Client: The target is an ester cyclase from a Chloroflexota bacterium.

Target sequence: MGTPREVFDRGHDLFNRHDVDGLMDLYADNAELKGPGGMTFKGKDAIAQFARGWIQGFPDCLTTSTNVIEAGSTIVEEGVFTGTHTGVFPTPMGDIPPTGKRVEGEYVDVYDIRDGKVVSDRLTFDRMQLMEQLGLVPQPAGAA

Starting minibinder: MTKEEMIAVAKELIRRFGINKELIPVAKGASEDEAAERWYEFLRWLNGGDDDALEALLERARAQ

This is the structural model for those sequences.
């Protein structure tokens, strides 16, 4: 049974290898992932589908941790997601066909890891910034 | 603005900023009005359903 940090490190590696099945082995059966705008994914199947959506939309995607804070059973990761939008990217509002745009987005991910399993995963990122990078939202004139 | 007025602004912005191509494939067979409505709903979702925030976004973009 791994420490919270060991589970986090393993999950980070598995996601970057795009091994979603392996990644789900690190999650409790009743784990929940919460994302921006009230998105909630309950259980491994839903969480896997969420992860697969990113990999489908951005087949070259990687996450890079810029800071990791350990506090008991809680891991807080600050990181950057990079990828090129070359696949269909599913969203709750519909599928976004490939734009060819490269994205680079900061995120914060808060894990609660108990008995070697992720029980809670709370992901925060700026959805507006993402859509601006994809060319789906106009940017203000004169922005530097 | 009313919802209908905001959709009209969205239609103008799609034309001005060239967003229509990306919206049309998502909304296969979409008319210009349908694409504007779908893009409006997408923006509303991005703003958490906050109609005041959405109106401010649309007004700022239109003023460009």
């Amino acid at each position: 049974m791994g420490t919270p940090r060991e589970v986090f490190d393993r999950g980070h590696d598995l996601f970057n290898r795009h091994d979603v099945d392996g990644l789900m082995d690190l999650y409790a059966d009743n784990a929940e992932l919460k994302g921006p705008g009230g998105m909630t994914f309950k259980g491994k199947d839903a969480i896997a589908q969420f992860a697969r959506g990113w990999i489908q939309g951005f087949p070259d995607c990687l996450t890079t941790s810029t800071n990791v804070i350990e506090a008991g059973s809680t891991i807080v990761e600050e990181g950057v997601f990079t990828g090129t939008h070359t696949g269909v990217f599913p969203t709750p509002m519909g599928d976004i066909p490939p734009t060819g745009k490269r994205v680079e987005g900061e995120y914060v991910d808060v894990y609660d890891i108990r008995d070697g399993k992720v029980v809670s995963d709370r992901l925060t990122f700026d959805r507006m910034q993402l859509m601006e990078q994809l060319g789906l939202v106009p940017q203000p004139a004169g922005a530097a | 603005m009313t919802k209908e007025e905001m959709i009209a602004v969205a239609k103008e912005l799609i034309r001005r900023f060239g967003i229509n191509k990306e919206l049309i494939p998502v909304a296969k067979g979409a008319s210009e009005d349908e694409a504007a409505e779908r893009w409006y709903e997408f923006l509303r979702w991005l703003n958490g359903g906050d109609d005041d925030a959405l109106e401010a976004l649309l007004e700022r973009a239109r003023a460009q």

Consultant: All structures and effects here come from computation, not from experiment.

Client: In the first trial, how does I19->L/E41->R alter the binder's interaction with the target?

Consultant: It is predicted to be greatly diminished. The binder's loop residue I19 rests against the target's L136 and P138, while E41, in helix 2, grazes target M93. The variant cannot be placed reliably, and either the reshaped side chain or the reversed charge could be responsible.

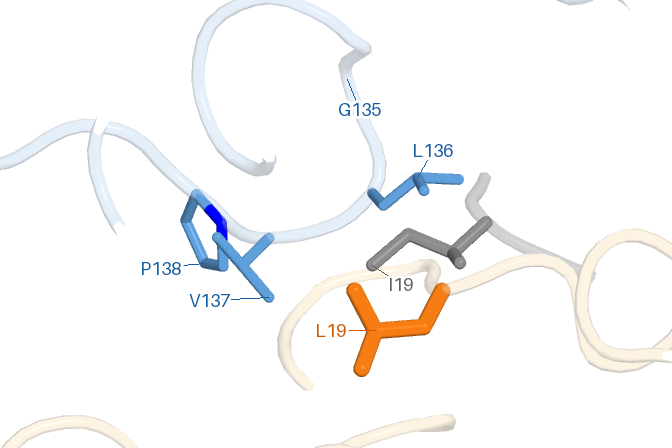
I19->L near target L136 and P138, with the old side chain gray, the new one orange and target residues blue. Each close-up shows one of several predicted models, with close polar atoms joined by dashes; some don't hold up in repeat predictions, and the text doesn't count them.

Client: Would W39->L/W45->F outcompete the running best?

Consultant: No, it would plausibly lose by a wide margin. In helix 2, W39 hydrogen-bonds to the backbone of target L136 and touches P138, while W45 covers target P92, M93 and R127. No dependable complex emerges. Both replacements are smaller and lack a side-chain hydrogen-bond donor, but their effects cannot be separated.

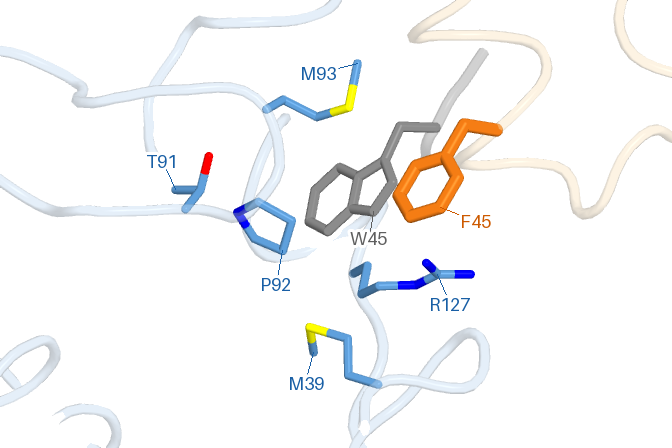
W45->F beside target P92, M93 and R127.

Client: Could F42->H weaken the interaction?

Consultant: Yes, it likely weakens it severely. F42, in helix 2, nestles among the target's M93, M131 and L136. Histidine leaves no credible binding mode, probably because its smaller, polar ring suits that greasy patch poorly.

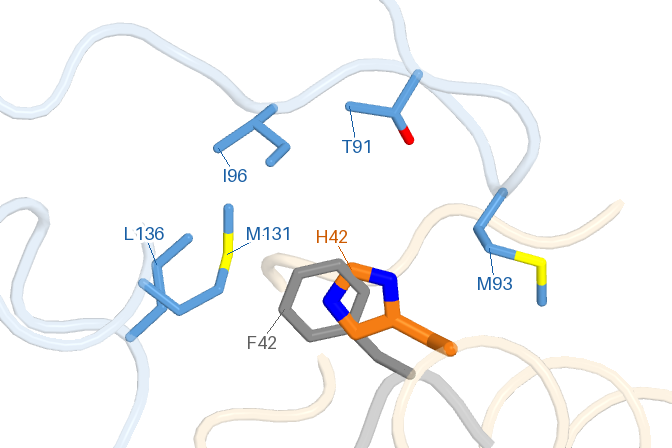
F42->H among target M93, M131 and L136.

Client: What does F17->L do to the interaction?

Consultant: It is predicted to diminish it. F17, in helix 1, lies against target P138, and with leucine the placement becomes uncertain. Aromatic faces pair well with proline rings, which may be what leucine lacks.

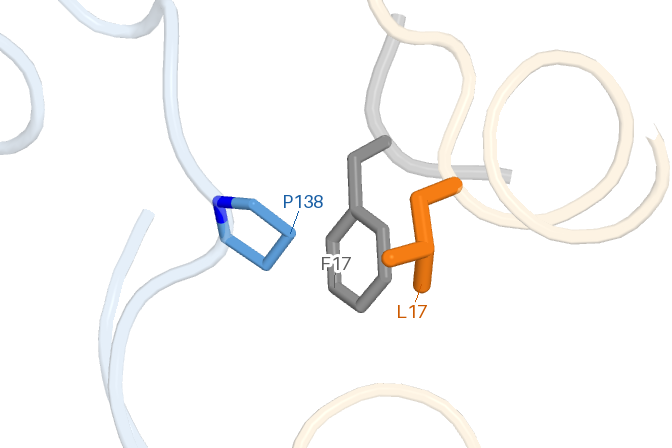
F17->L next to target P138.

Client: Would E41->R alone outcompete the running best?

Consultant: No, it would plausibly lose, with no reliable complex. The glutamate's faint contact with target M93 does not explain this. The setback is smaller than in the first trial, suggesting that I19->L adds harm there.

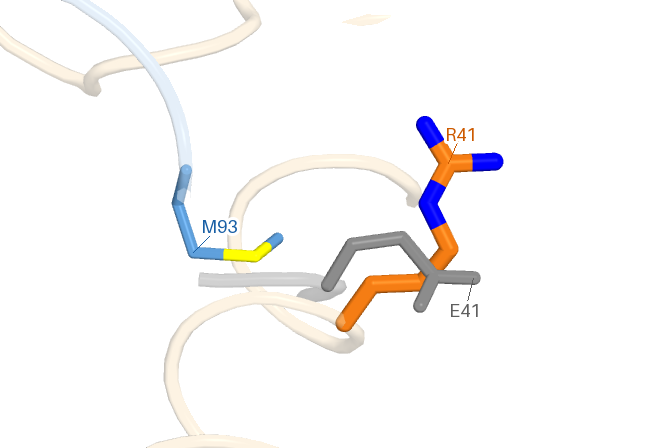
E41->R near target M93.

Client: Could P25->V weaken the interaction?

Consultant: Yes, the predicted loss is large. The binder's P25 has no lasting target contact at this stage, yet the valine variant finds no convincing fit. Proline restricts the backbone, so it may hold its loop in a useful shape.

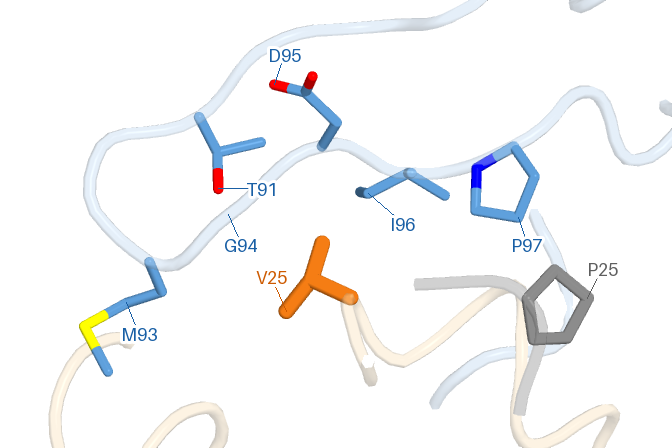
P25->V laid onto the earlier design's pose, near target M93, G94 and I96.

Client: How does I7->V alter the interaction?

Consultant: It is predicted to enhance it, so V7 enters the running best. Neither side chain at this helix 1 position holds a contact with the target. Dropping a methyl group may adjust the binder's own packing.

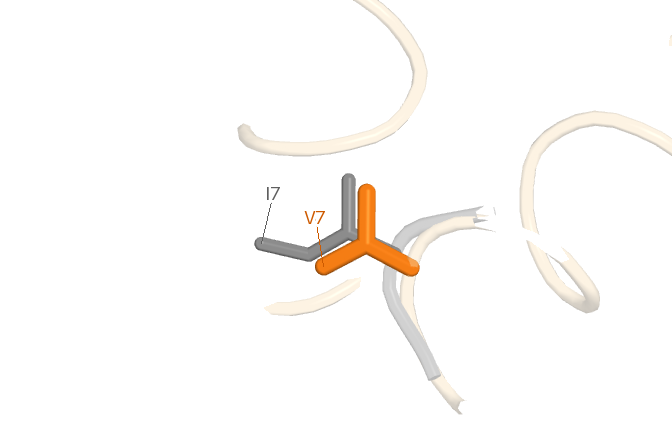
I7->V, with no target residue close enough to draw.

Client: Would F17->Y outcompete that new running best?

Consultant: No, it would plausibly lose. Tyrosine still meets target P138, so the contacts give no explanation. Its hydroxyl may be awkward to accommodate; aromatic character alone seems insufficient.

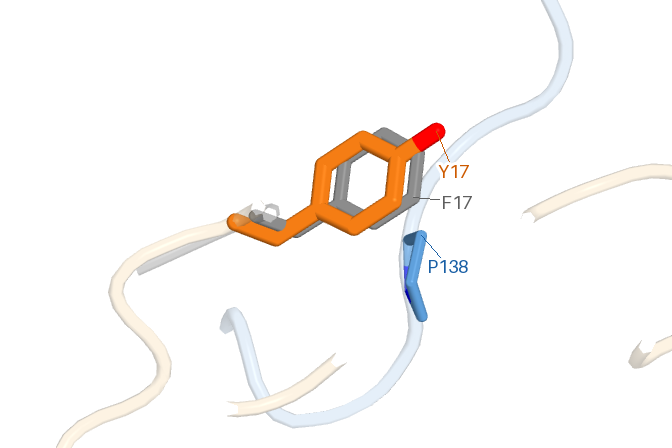
F17->Y next to target P138.

Client: Could S31->T/R38->Q weaken the interaction?

Consultant: Yes, it likely does. Binder loop position 31 stays off the target, and position 38, in helix 2, gives up a light touch on target M93. The binder's I19 and N20 gain contact with target L136, but W39 loses its hydrogen bond there, and F17 and I19 leave target P138. That trade may be costly, though neither edit can be singled out.

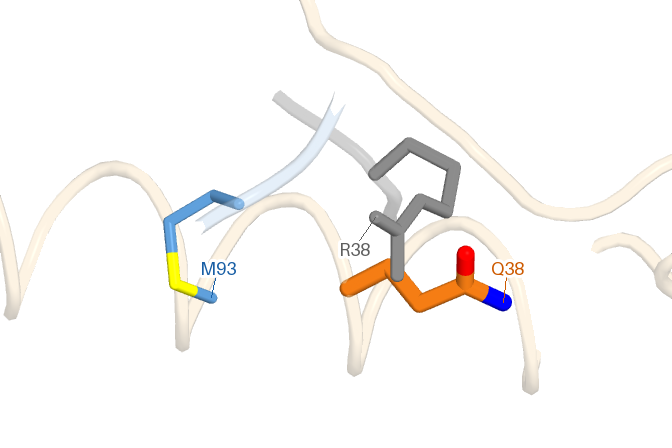
R38->Q near target M93.

Client: How does V26->K change the interaction?

Consultant: It is predicted to be greatly enhanced, and K26 is carried forward. In this binder loop, valine only skims the target's M93, G94 and D95, whereas lysine settles against M93 and G94. Its longer reach may help, as may removing a branched residue that constrains the loop. No salt bridge to target D95 appears.

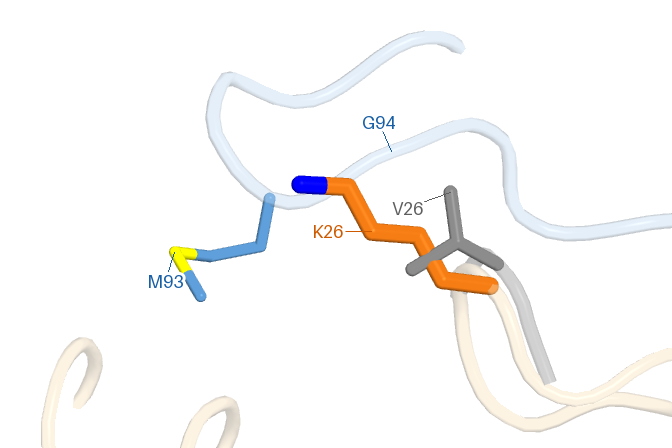
V26->K beside target M93 and G94.

Client: Would L57->V outcompete the running best?

Consultant: No, it would plausibly lose. L57, in helix 3, reaches target M128, while the shorter valine touches target P138 instead. The methionine contact seems the more useful, and valine also tends to favor helices less.

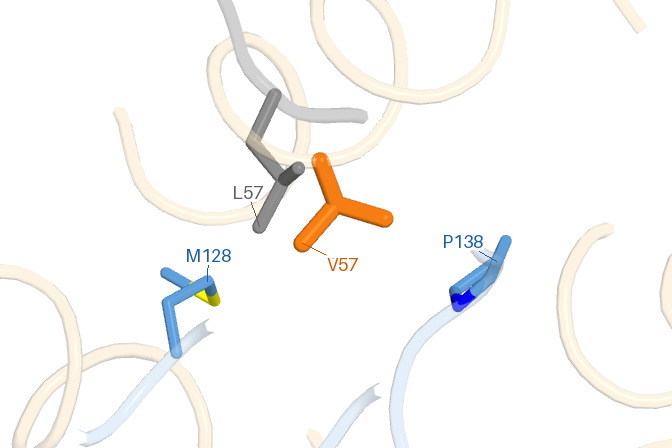
L57->V with target M128 and P138.

Client: Could F42->V weaken the interaction?

Consultant: Yes, it likely weakens it sharply. F42 now spans the target's M93, I96, M131 and L136; valine keeps only M93. The binder's K26 also loses M93, and new contacts from I19 and W39 to target L136 do not make up the difference. Together with histidine, this suggests the site needs both bulk and nonpolar character.

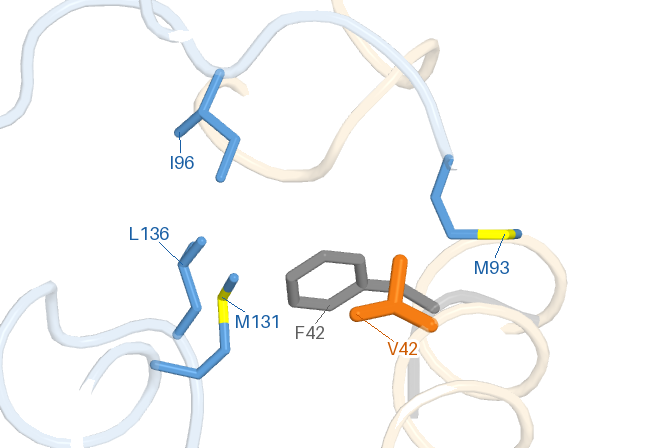
F42->V among target M93, I96, M131 and L136.

Client: What does K26->G/W39->Y do to the interaction?

Consultant: It is predicted to leave it about the same, so neither edit is kept. Glycine only brushes target M93, G94 and D95. Tyrosine preserves the hydrogen bond to target L136 and leans on that residue instead of P138. The binder's I19 also gains L136, and P25 gains target M93. These gains may offset the lost lysine contacts, or lysine itself may be dispensable.

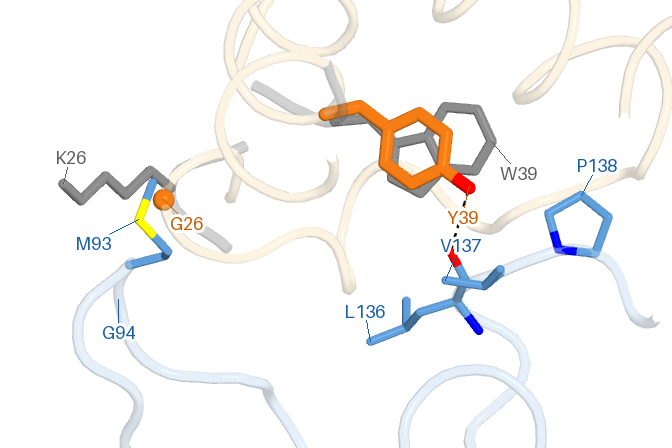
K26->G/W39->Y with target M93, G94, L136 and P138.

Client: Would Q64->M outcompete the running best?

Consultant: Plausibly not; they look evenly matched, and Q64 stays. This terminal glutamine touches target P140 and A141 and hydrogen-bonds to the A141 backbone. Methionine lies along target Q139 and P140 instead, while binder P25 picks up target M93. The hydrogen bond appears replaceable.

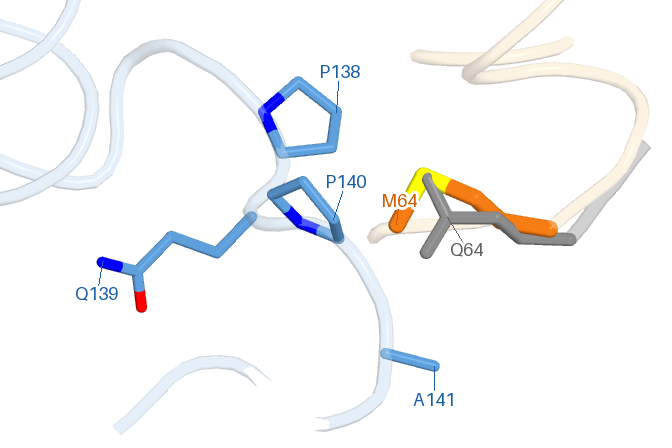
Q64->M along target Q139, P140 and A141.

Client: Could L46->S weaken the interaction?

Consultant: Yes, a large loss is expected. L46, in helix 2, fits against the target's helical R127, M128 and M131, and its backbone hydrogen-bonds to R127. Serine retains only M128, which binder N47 now also touches. Farther away, the binder loses contact between I19 and target P138, contact between P25 and target I96, and Q64's hydrogen bond. A small polar residue probably cannot anchor this patch.

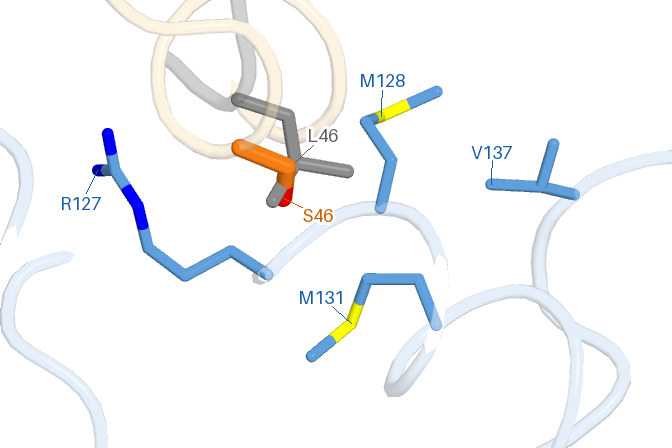
L46->S facing target R127, M128 and M131.

Client: And how does L46->G alter the interaction?

Consultant: It is predicted to be greatly diminished too. Glycine hardly reaches target R127, M128 and M131, and the hydrogen bond disappears, although binder I19 gains target L136. With no polar side chain introduced, the missing leucine bulk looks like the shared cause.

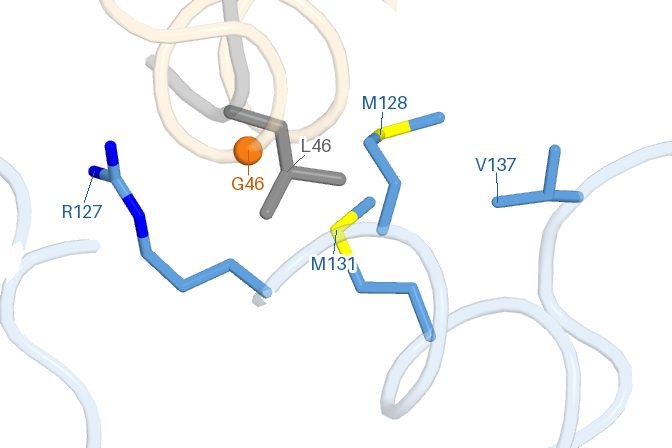
L46->G facing target R127, M128 and M131.

Client: Would Y40->L/G49->N outcompete the running best?

Consultant: Yes, plausibly it would, and both edits are kept. Neither binder position 40, in helix 2, nor 49, in a loop, engages the target steadily before or after. The benefit may lie in the binder's own fold, and it cannot be assigned to one edit.

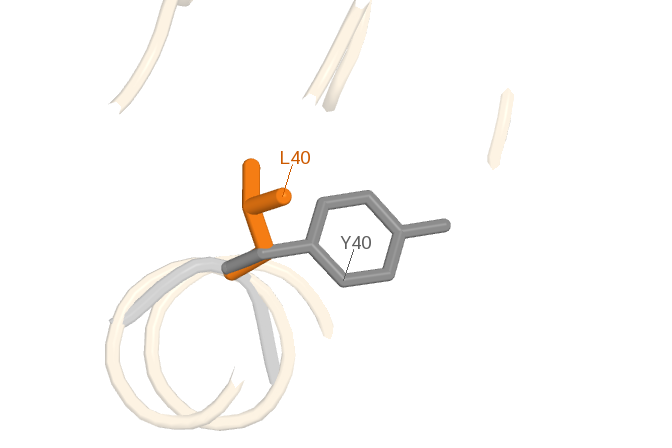
Y40->L, with no target residue close enough to draw.

Client: Which design is best overall?

Consultant: The one carrying I7->V/V26->K/Y40->L/G49->N. It is predicted to do far better than the start, with a confidently modelled interface.

Final sequence: MTKEEMVAVAKELIRRFGINKELIPKAKGASEDEAAERWLEFLRWLNGNDDDALEALLERARAQ

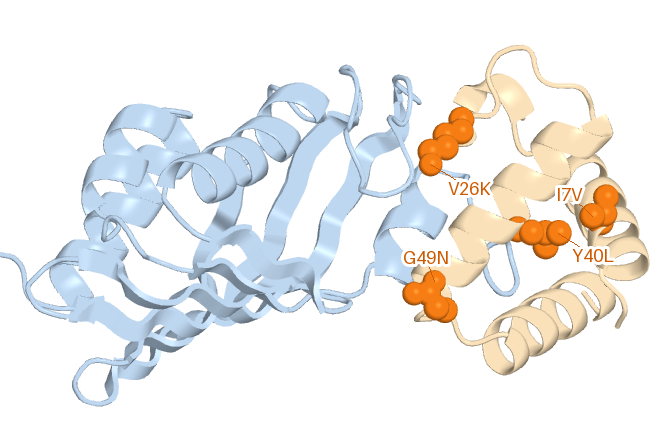
The whole final complex, with the target pale blue, the binder pale orange and side chains that differ from the start as orange spheres.

Client: What does this target want from a binder?

Consultant: The predictions favor a broad nonpolar surface centered on helix 2. Binder position 42 needs a large hydrophobic ring against target M93, M131 and L136, and position 46 needs leucine-like bulk against target R127, M128 and M131. W45 covers target P92, M93 and R127, though it is never changed alone. Position 39 appears suited to an aromatic that can hydrogen-bond to the target's L136 backbone.

Around that core, they favor binder F17 and I19 at target P138, L57 at target M128, and P25 followed by lysine rather than valine beside the target's M93 loop. Position 64 accepts glutamine or methionine, and positions off the interface can still bring predicted gains. They disfavor small or polar replacements at 42 and 46, leucine or tyrosine at 17, valine at 25 or 57, and arginine at 41.